Engineer: Which surface of the target does this binder cover?

Analyst: An exposed strand and the neighbouring loops and short helices of an aldehyde dehydrogenase family protein from Pseudonocardiaceae. All structures and outcomes here come from computation, not experiment.

Engineer: The target sequence is: MRGSGETTRTLAAEAARHGVRVLAHADGGGVLYVDTAADPALATELLVTGLDRLGVCNRVNLLLVAHDVSEALYDELLRAVEQRGITISLPPHDHPLGHEWALDDGREATVTVSRAAGPADAARVASHETPGLAATIVTADAAAATEFLDAYTGTGGFWNASTRLLDGFKLRRVPETGINVDHVPGPRGPVTFEDLYLRQYVVVPVDKL

The starting 78-residue minibinder is: SKYYVRRYEQFRTPEAARRRVREVRRAYREEIARLRRELRRNGERADELRERIAAVARFERTLRINEKGAVVIPGFLI

Co-folded model of the target and the binder:
Amino acid sequence: MRGSGETTRTLAAEAARHGVRVLAHADGGGVLYVDTAADPALATELLVTGLDRLGVCNRVNLLLVAHDVSEALYDELLRAVEQRGITISLPPHDHPLGHEWALDDGREATVTVSRAAGPADAARVASHETPGLAATIVTADAAAATEFLDAYTGTGGFWNASTRLLDGFKLRRVPETGINVDHVPGPRGPVTFEDLYLRQYVVVPVDKL
Amino acid sequence: SKYYVRRYEQFRTPEAARRRVREVRRAYREEIARLRRELRRNGERADELRERIAAVARFERTLRINEKGAVVIPGFLI
């Protein structure tokens, strides 16, 4: 990196490309948490559509199911996965919960399944036991969604929405005003890319605002 | 539009977050100044340009640091 003006633009461009490269290079995969208050049809839909393209970084990679979810829904979720020819890794696991199946040549058609005690526990697992690319909660309970999203520290937190939406193009849309909100100037002086710890997106349904 | 996207930037120090807010506010004020210059040159678009200025001013007002110390960048619909 050379020159003050060129160096500043290059560092800003590298930060932007780093965010895009994280999305493009499949580190982490998506986490789908099915809460006890989940709509079963939506949970199944998001699971299935999250597995429709297994080689991408934002696919569902880890399914977390609340302990209090009925056995009928739990079994239905597993059956929906198996019917699509996808292998399920069940407890006890001999790999990390965040193992990245999209990067595991020859075993991409796999998803990890585990249980969680509730929204905070699921957010903790998604934040600390996976690379933290993206995680969604399926729930009709706004308090549960808030608890999950507030505790999640990864790049993209979602409520009743697919982790597949974590696509740099869709999340970097320029507003109608002509201001590129993704084009915020980089830090100056002692504030550098090292000072920017995390850029996070939180995606919520409009009807839940 | 189905979803609202909230955006956050976390910094290692509160001072860095405060500096970031000042820098982003400056960028918004510069855009307002640019739009005001265009408004003076282009009376046929006066209503459109005034609406744009008001929207950017709303973005500046909503820019803040939240209770977790993160800079909250104005969100958008998708």

How do they meet?

Analyst: The binder's first strand pairs, backbone to backbone, with target Tyr197 to Val206. Its helices rest against the target's Thr177 to Pro187 stretch.

Engineer: Take K2L with R20M. Binder Lys2 pairs with target Val206, while binder Arg20 hydrogen-bonds to the Pro185 backbone, close to the like-charged Arg199. What is the expected binding outcome?

Analyst: Probably diminished binding, so the start remains the incumbent. Leu2 keeps the pairing and Met20 lies against target Gly186, but the binder shifts. Losing arginine's hydrogen bond may outweigh any relief from repulsion.

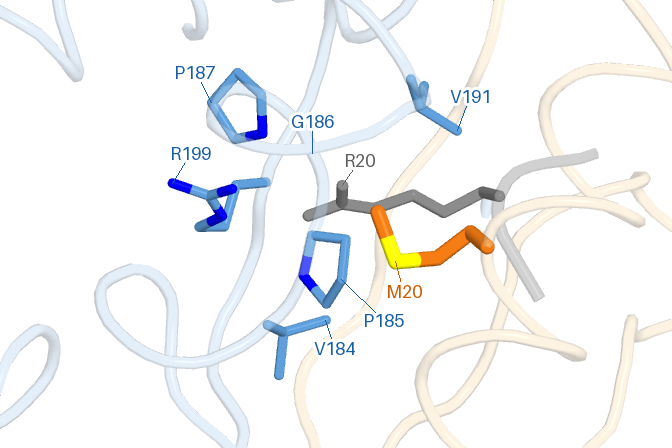
R20M near target Pro185, Gly186 and Arg199, with the old side chain gray, the new one orange and target residues blue. In every panel, a dashed line is a polar contact in that particular model; the text counts only contacts that most of the models share.

Engineer: Binder Arg6 pairs with target Val202, and binder Phe59 leans on Thr177. Should R6T with F59Q be considered a downgrade?

Analyst: No, a predicted lateral move, and it isn't kept. Both contacts survive. Position 6 binds through its backbone, which threonine supplies equally well.

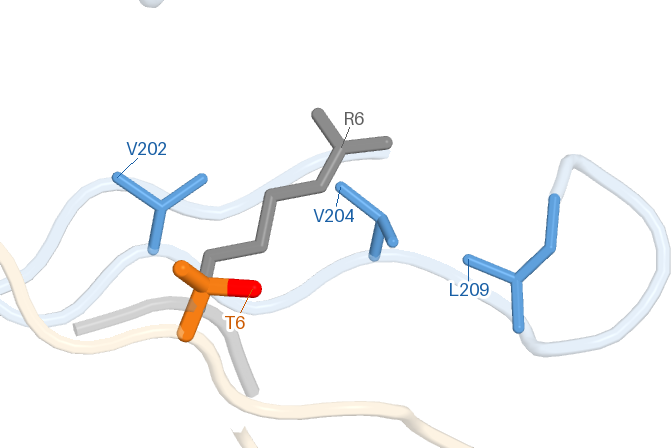
R6T beside target Val202 and Val204.

Engineer: Suppose the incumbent acquires E9D and F59V. Binder Glu9 touches target Leu196 and forms a salt bridge with Arg199, and Phe59 touches Thr177. Which way would binding move?

Analyst: Upward, most likely, and both mutations carry forward. Asp9 keeps the bridge and now meets target Tyr197, as does binder Phe11. Val59 makes no lasting contact. The shorter acid may seat the strand better, though the two effects aren't separated.

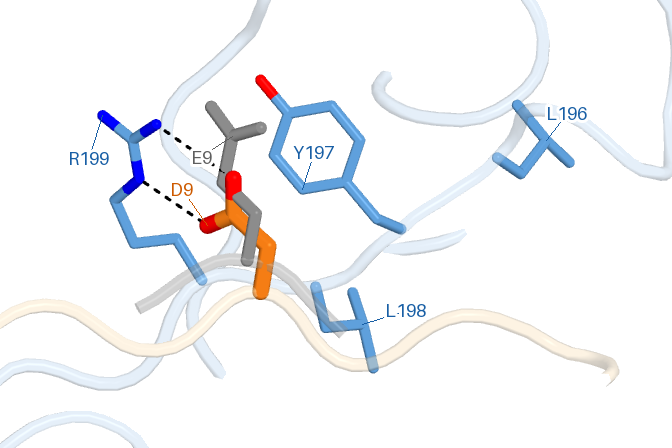
E9D among target Leu196, Tyr197 and Arg199.

Engineer: Binder Tyr3 now hydrogen-bonds to the target Asn160 backbone and nestles among Ala161, Leu165 and Val203 to Pro205. Binder Arg52 grazes Gly178. What is expected from Y3V with R52M?

Analyst: Probably weaker binding, so the incumbent stays. Val3 reaches only Val203 and Val204, and Met52 has no stable partner. Valine seems too small for this hydrophobic patch, and it has no hydroxyl to offer.

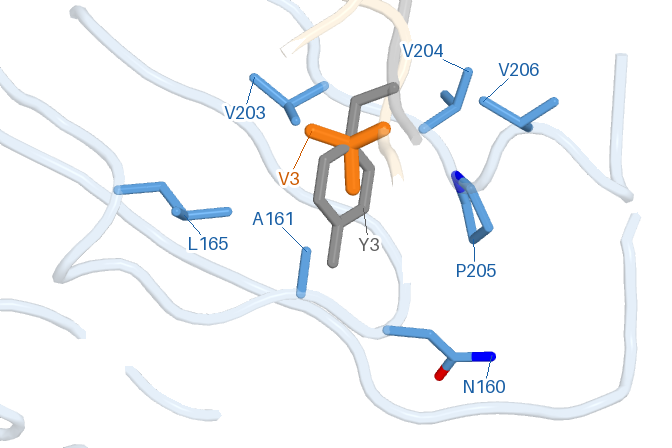
Y3V against target Asn160, Ala161, Leu165 and Val203 to Pro205.

Engineer: Binder Arg7 lies against target Arg199 and Tyr201, while Val59 has no steady partner. Is R7Q with V59Q a downgrade?

Analyst: No, a predicted upgrade, and it becomes the incumbent. Gln7 keeps both neighbours and hydrogen-bonds to Arg199, while Gln59 only brushes target Pro175 and Thr177. Replacing charge repulsion with a hydrogen bond is the likelier explanation.

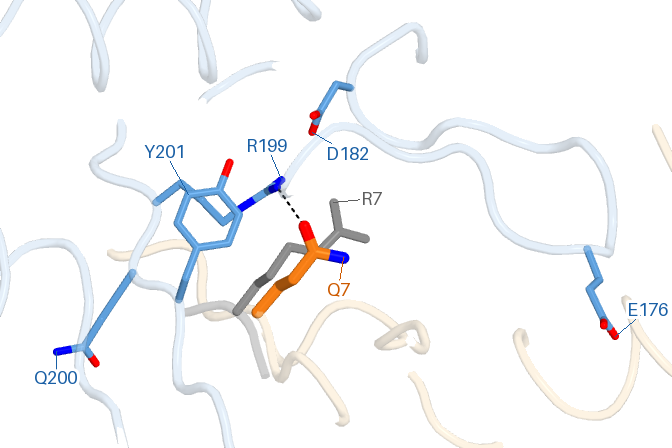
R7Q beside target Arg199 and Tyr201.

Engineer: Binder Arg12 rests on target Phe193, and binder Ala16 skims Glu194. Where would R12K with A16L take binding?

Analyst: Probably nowhere, so neither is kept. Lys12 still meets Phe193 and Leu16 reaches Glu194, but binder Phe11 loses target Asp195. Leucine presumably gains little from an acidic neighbour.

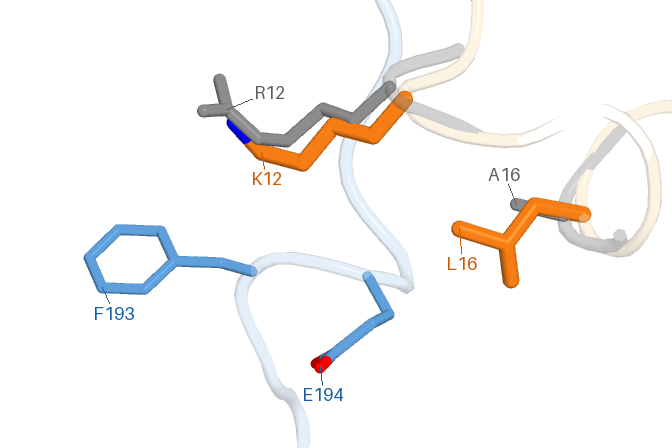
R12K and A16L near target Phe193 and Glu194.

Engineer: What is the forecast for Y28F with F76S? Binder Tyr28 contacts target Ile179, and binder Phe76 covers Leu171 and Arg173.

Analyst: Probably diminished binding, and the incumbent holds. Phe28 keeps Ile179 and adds Val181, but Ser76 hardly reaches its partners, and binder Gln7 loses its hydrogen bond. Removing the ring from those long target side chains is the likelier cost.

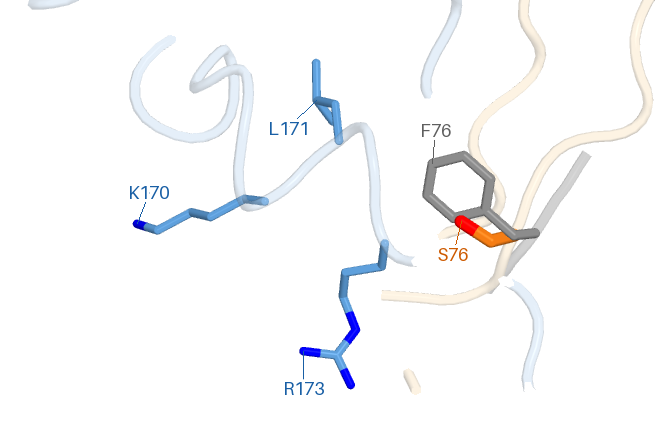
F76S beside target Leu171 and Arg173.

Engineer: Binder Ser1 grazes target Val206, and binder Val24 sits on Val181 and Val184. Does S1N with V24K count as a downgrade?

Analyst: No, essentially a predicted tie, so the incumbent stays. Asn1 remains peripheral, while Lys24 holds no steady contact and nearby helix contacts disappear. The contacts don't explain why that costs so little.

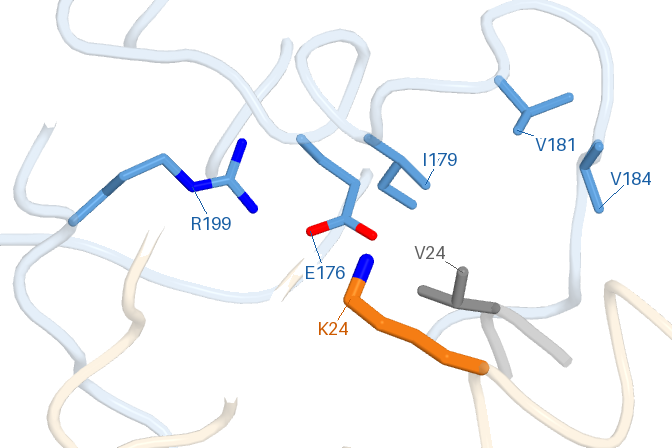
V24K near target Val181 and Val184.

Engineer: And if the incumbent acquires F11Y and V24M? Binder Phe11 lies on target Asp195 and Tyr197, and Val24 on Val181 and Val184.

Analyst: Binding most likely rises, and both are adopted. Tyr11 keeps its partners and Met24 retains Val181. Elsewhere, binder Val5 trades target Leu171 for Phe169, Phe76 leaves Leu171, and binder Ala55 and Gln59 reach Thr177 and Ile179 respectively. The benefit may lie in this wider repacking, which neither mutation can claim alone.

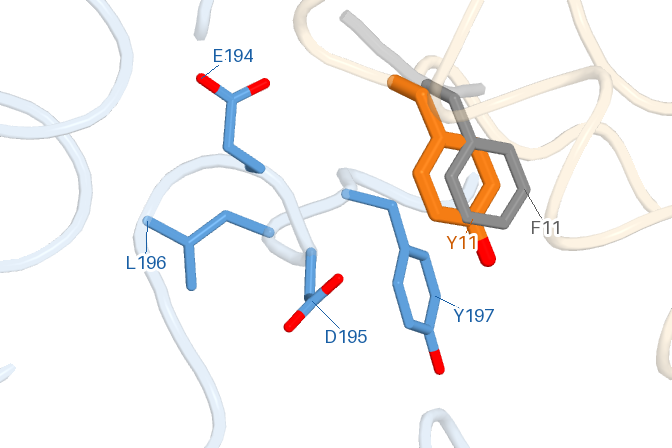
F11Y against target Asp195 and Tyr197.

Engineer: Binder Tyr8 pairs with target Gln200 and leans on Val202, while binder Arg19 forms a salt bridge with Asp195. What is expected of Y8W with R19I?

Analyst: Probably reduced binding, so both are dropped. Trp8 reproduces tyrosine's contacts, but Ile19 loses touch with the target. The missing salt bridge is the natural suspect.

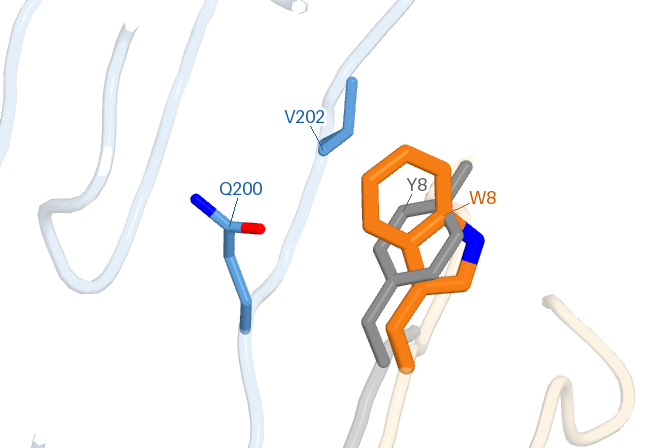
Y8W beside target Gln200 and Val202.

Engineer: Binder Lys2 pairs with target Val206, and Tyr11 rests on Asp195 and Tyr197. Is K2T with Y11L a step down?

Analyst: No, the prediction is about level, and the incumbent stays. Both new residues keep those contacts, so position 11 appears not to need a ring. Binder Arg20 swaps its hydrogen bonds with the target Val184 and Pro185 backbone for bonding to Tyr197, which may compensate.

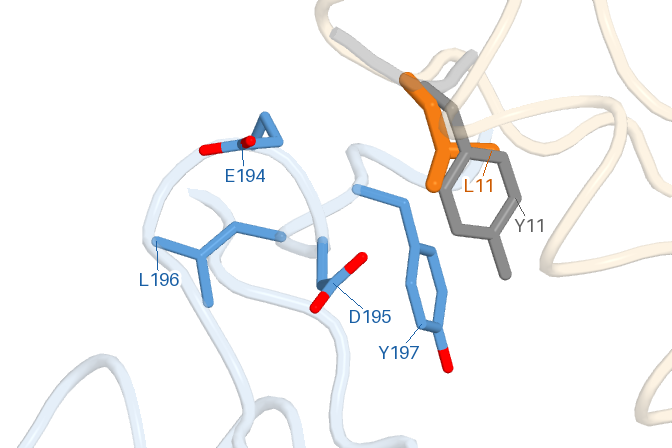
Y11L against target Asp195 and Tyr197.

Engineer: Which way would Y28F with R52S move binding? Binder Tyr28 contacts target Ile179, and Arg52 now skims Thr177.

Analyst: It probably stays flat, so neither is kept. Phe28 again adds Val181, and Ser52 remains marginal. That tolerance points to F76S and Y3V as the costly mutations in the earlier variants involving these positions.

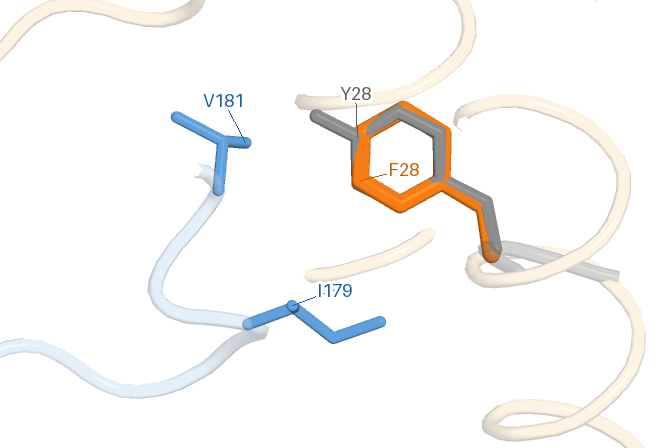
Y28F beside target Ile179 and Val181.

Engineer: Binder Gln10 pairs with target Leu198. Binder Gln59 now lies on Gly178 and Ile179 and hydrogen-bonds to the Ile179 backbone. What is expected from Q10E with Q59M?

Analyst: Probably much weaker binding, and the incumbent stands. Glu10 keeps the pairing, but Met59 touches only Thr177, and binder Val5 loses target Phe169. Methionine cannot replace the amide's hydrogen bond. Earlier designs managed without that bond, though, so it may matter only in this arrangement, and the new charge at position 10 could share the blame.

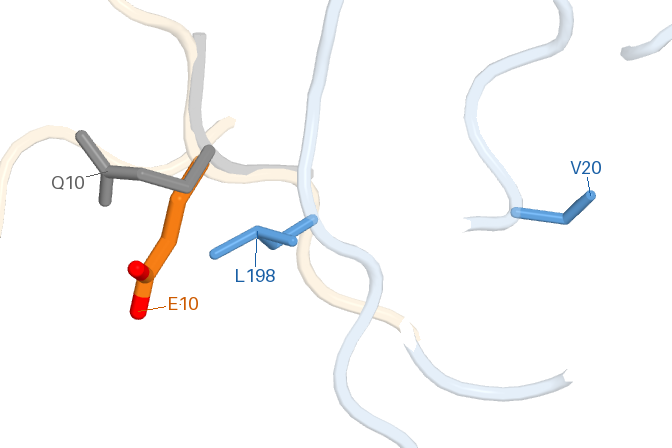
Q10E near target Leu198 and Val20.

Engineer: Binder Ile73 and Pro74, in a loop, both press on target Val181. Is I73N with P74R a downgrade?

Analyst: Yes, a large predicted one, so it is discarded. Asn73 merely brushes target Arg199, and Arg74 brushes Asp182. Binder Val5 again loses Phe169, and Arg20 loses its bonds to the target backbone. Polar side chains probably suit Val181 poorly, and removing proline may loosen the loop.

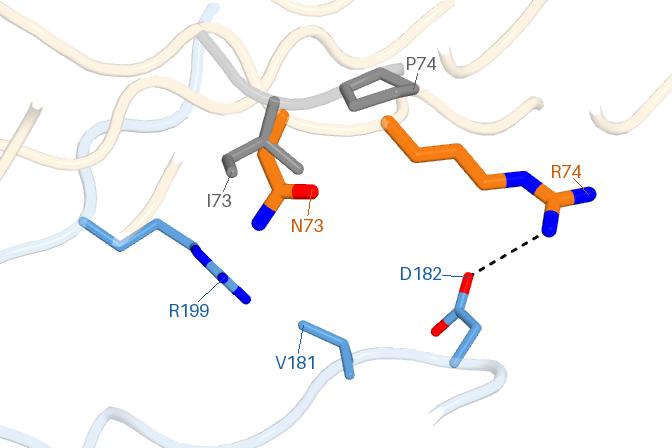
I73N and P74R near target Val181, Asp182 and Arg199.

Engineer: Binder Glu23 rests on target Gly186, while binder Gly75 has no regular contact. Where would E23K with G75A send binding?

Analyst: Sharply downward, most likely, so neither is kept. Lys23 just grazes target Pro185, and Ala75 finds no partner. Binder Val5 loses Phe169 and Tyr201, and binder Arg20 ends up near the like-charged Arg199. The charge reversal may displace Arg20, or alanine may strain a turn that needs glycine, but the contacts can't settle which.

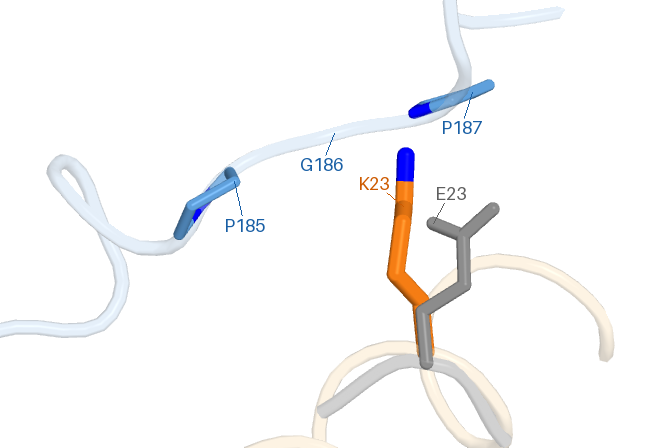
E23K beside target Pro185, Gly186 and Pro187.

Engineer: Which design is best overall?

Analyst: The one carrying R7Q, E9D, F11Y, V24M and a net F59Q. It is predicted to bind far better than the start, with a confidently modelled interface.

Its sequence is: SKYYVRQYDQYRTPEAARRRVREMRRAYREEIARLRRELRRNGERADELRERIAAVARQERTLRINEKGAVVIPGFLI

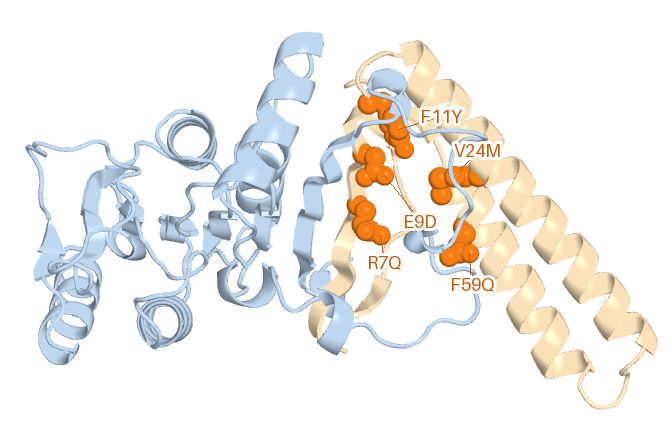
The final complex, with the target pale blue, the binder pale orange and side chains that differ from the start as orange spheres.

Engineer: So what does this target want from a binder?

Analyst: The predictions favor a strand paired along target Leu198 to Val206, with a large aromatic at binder position 3 and a hydrophobic residue at 5. Around target Arg199, they favor a neutral amide at 7 and a short acid at 9. On the helices, they favor Arg19 facing target Asp195, Arg20 available for hydrogen bonding, and Gln59 against the Ile179 backbone. Nonpolar residues at binder 24, 28, 73 and 74 cover target Ile179 and Val181, and a ring at 76 lies by Arg173. Binder positions 1, 6, 11 and 52 look tolerant.

Every mutation came paired, so individual roles remain inferences. Still, the predictions argue against shrinking Tyr3 or Phe76, stripping the polar groups from positions 19, 20 or 59, making 73 and 74 polar, or changing Glu23 and Gly75 together.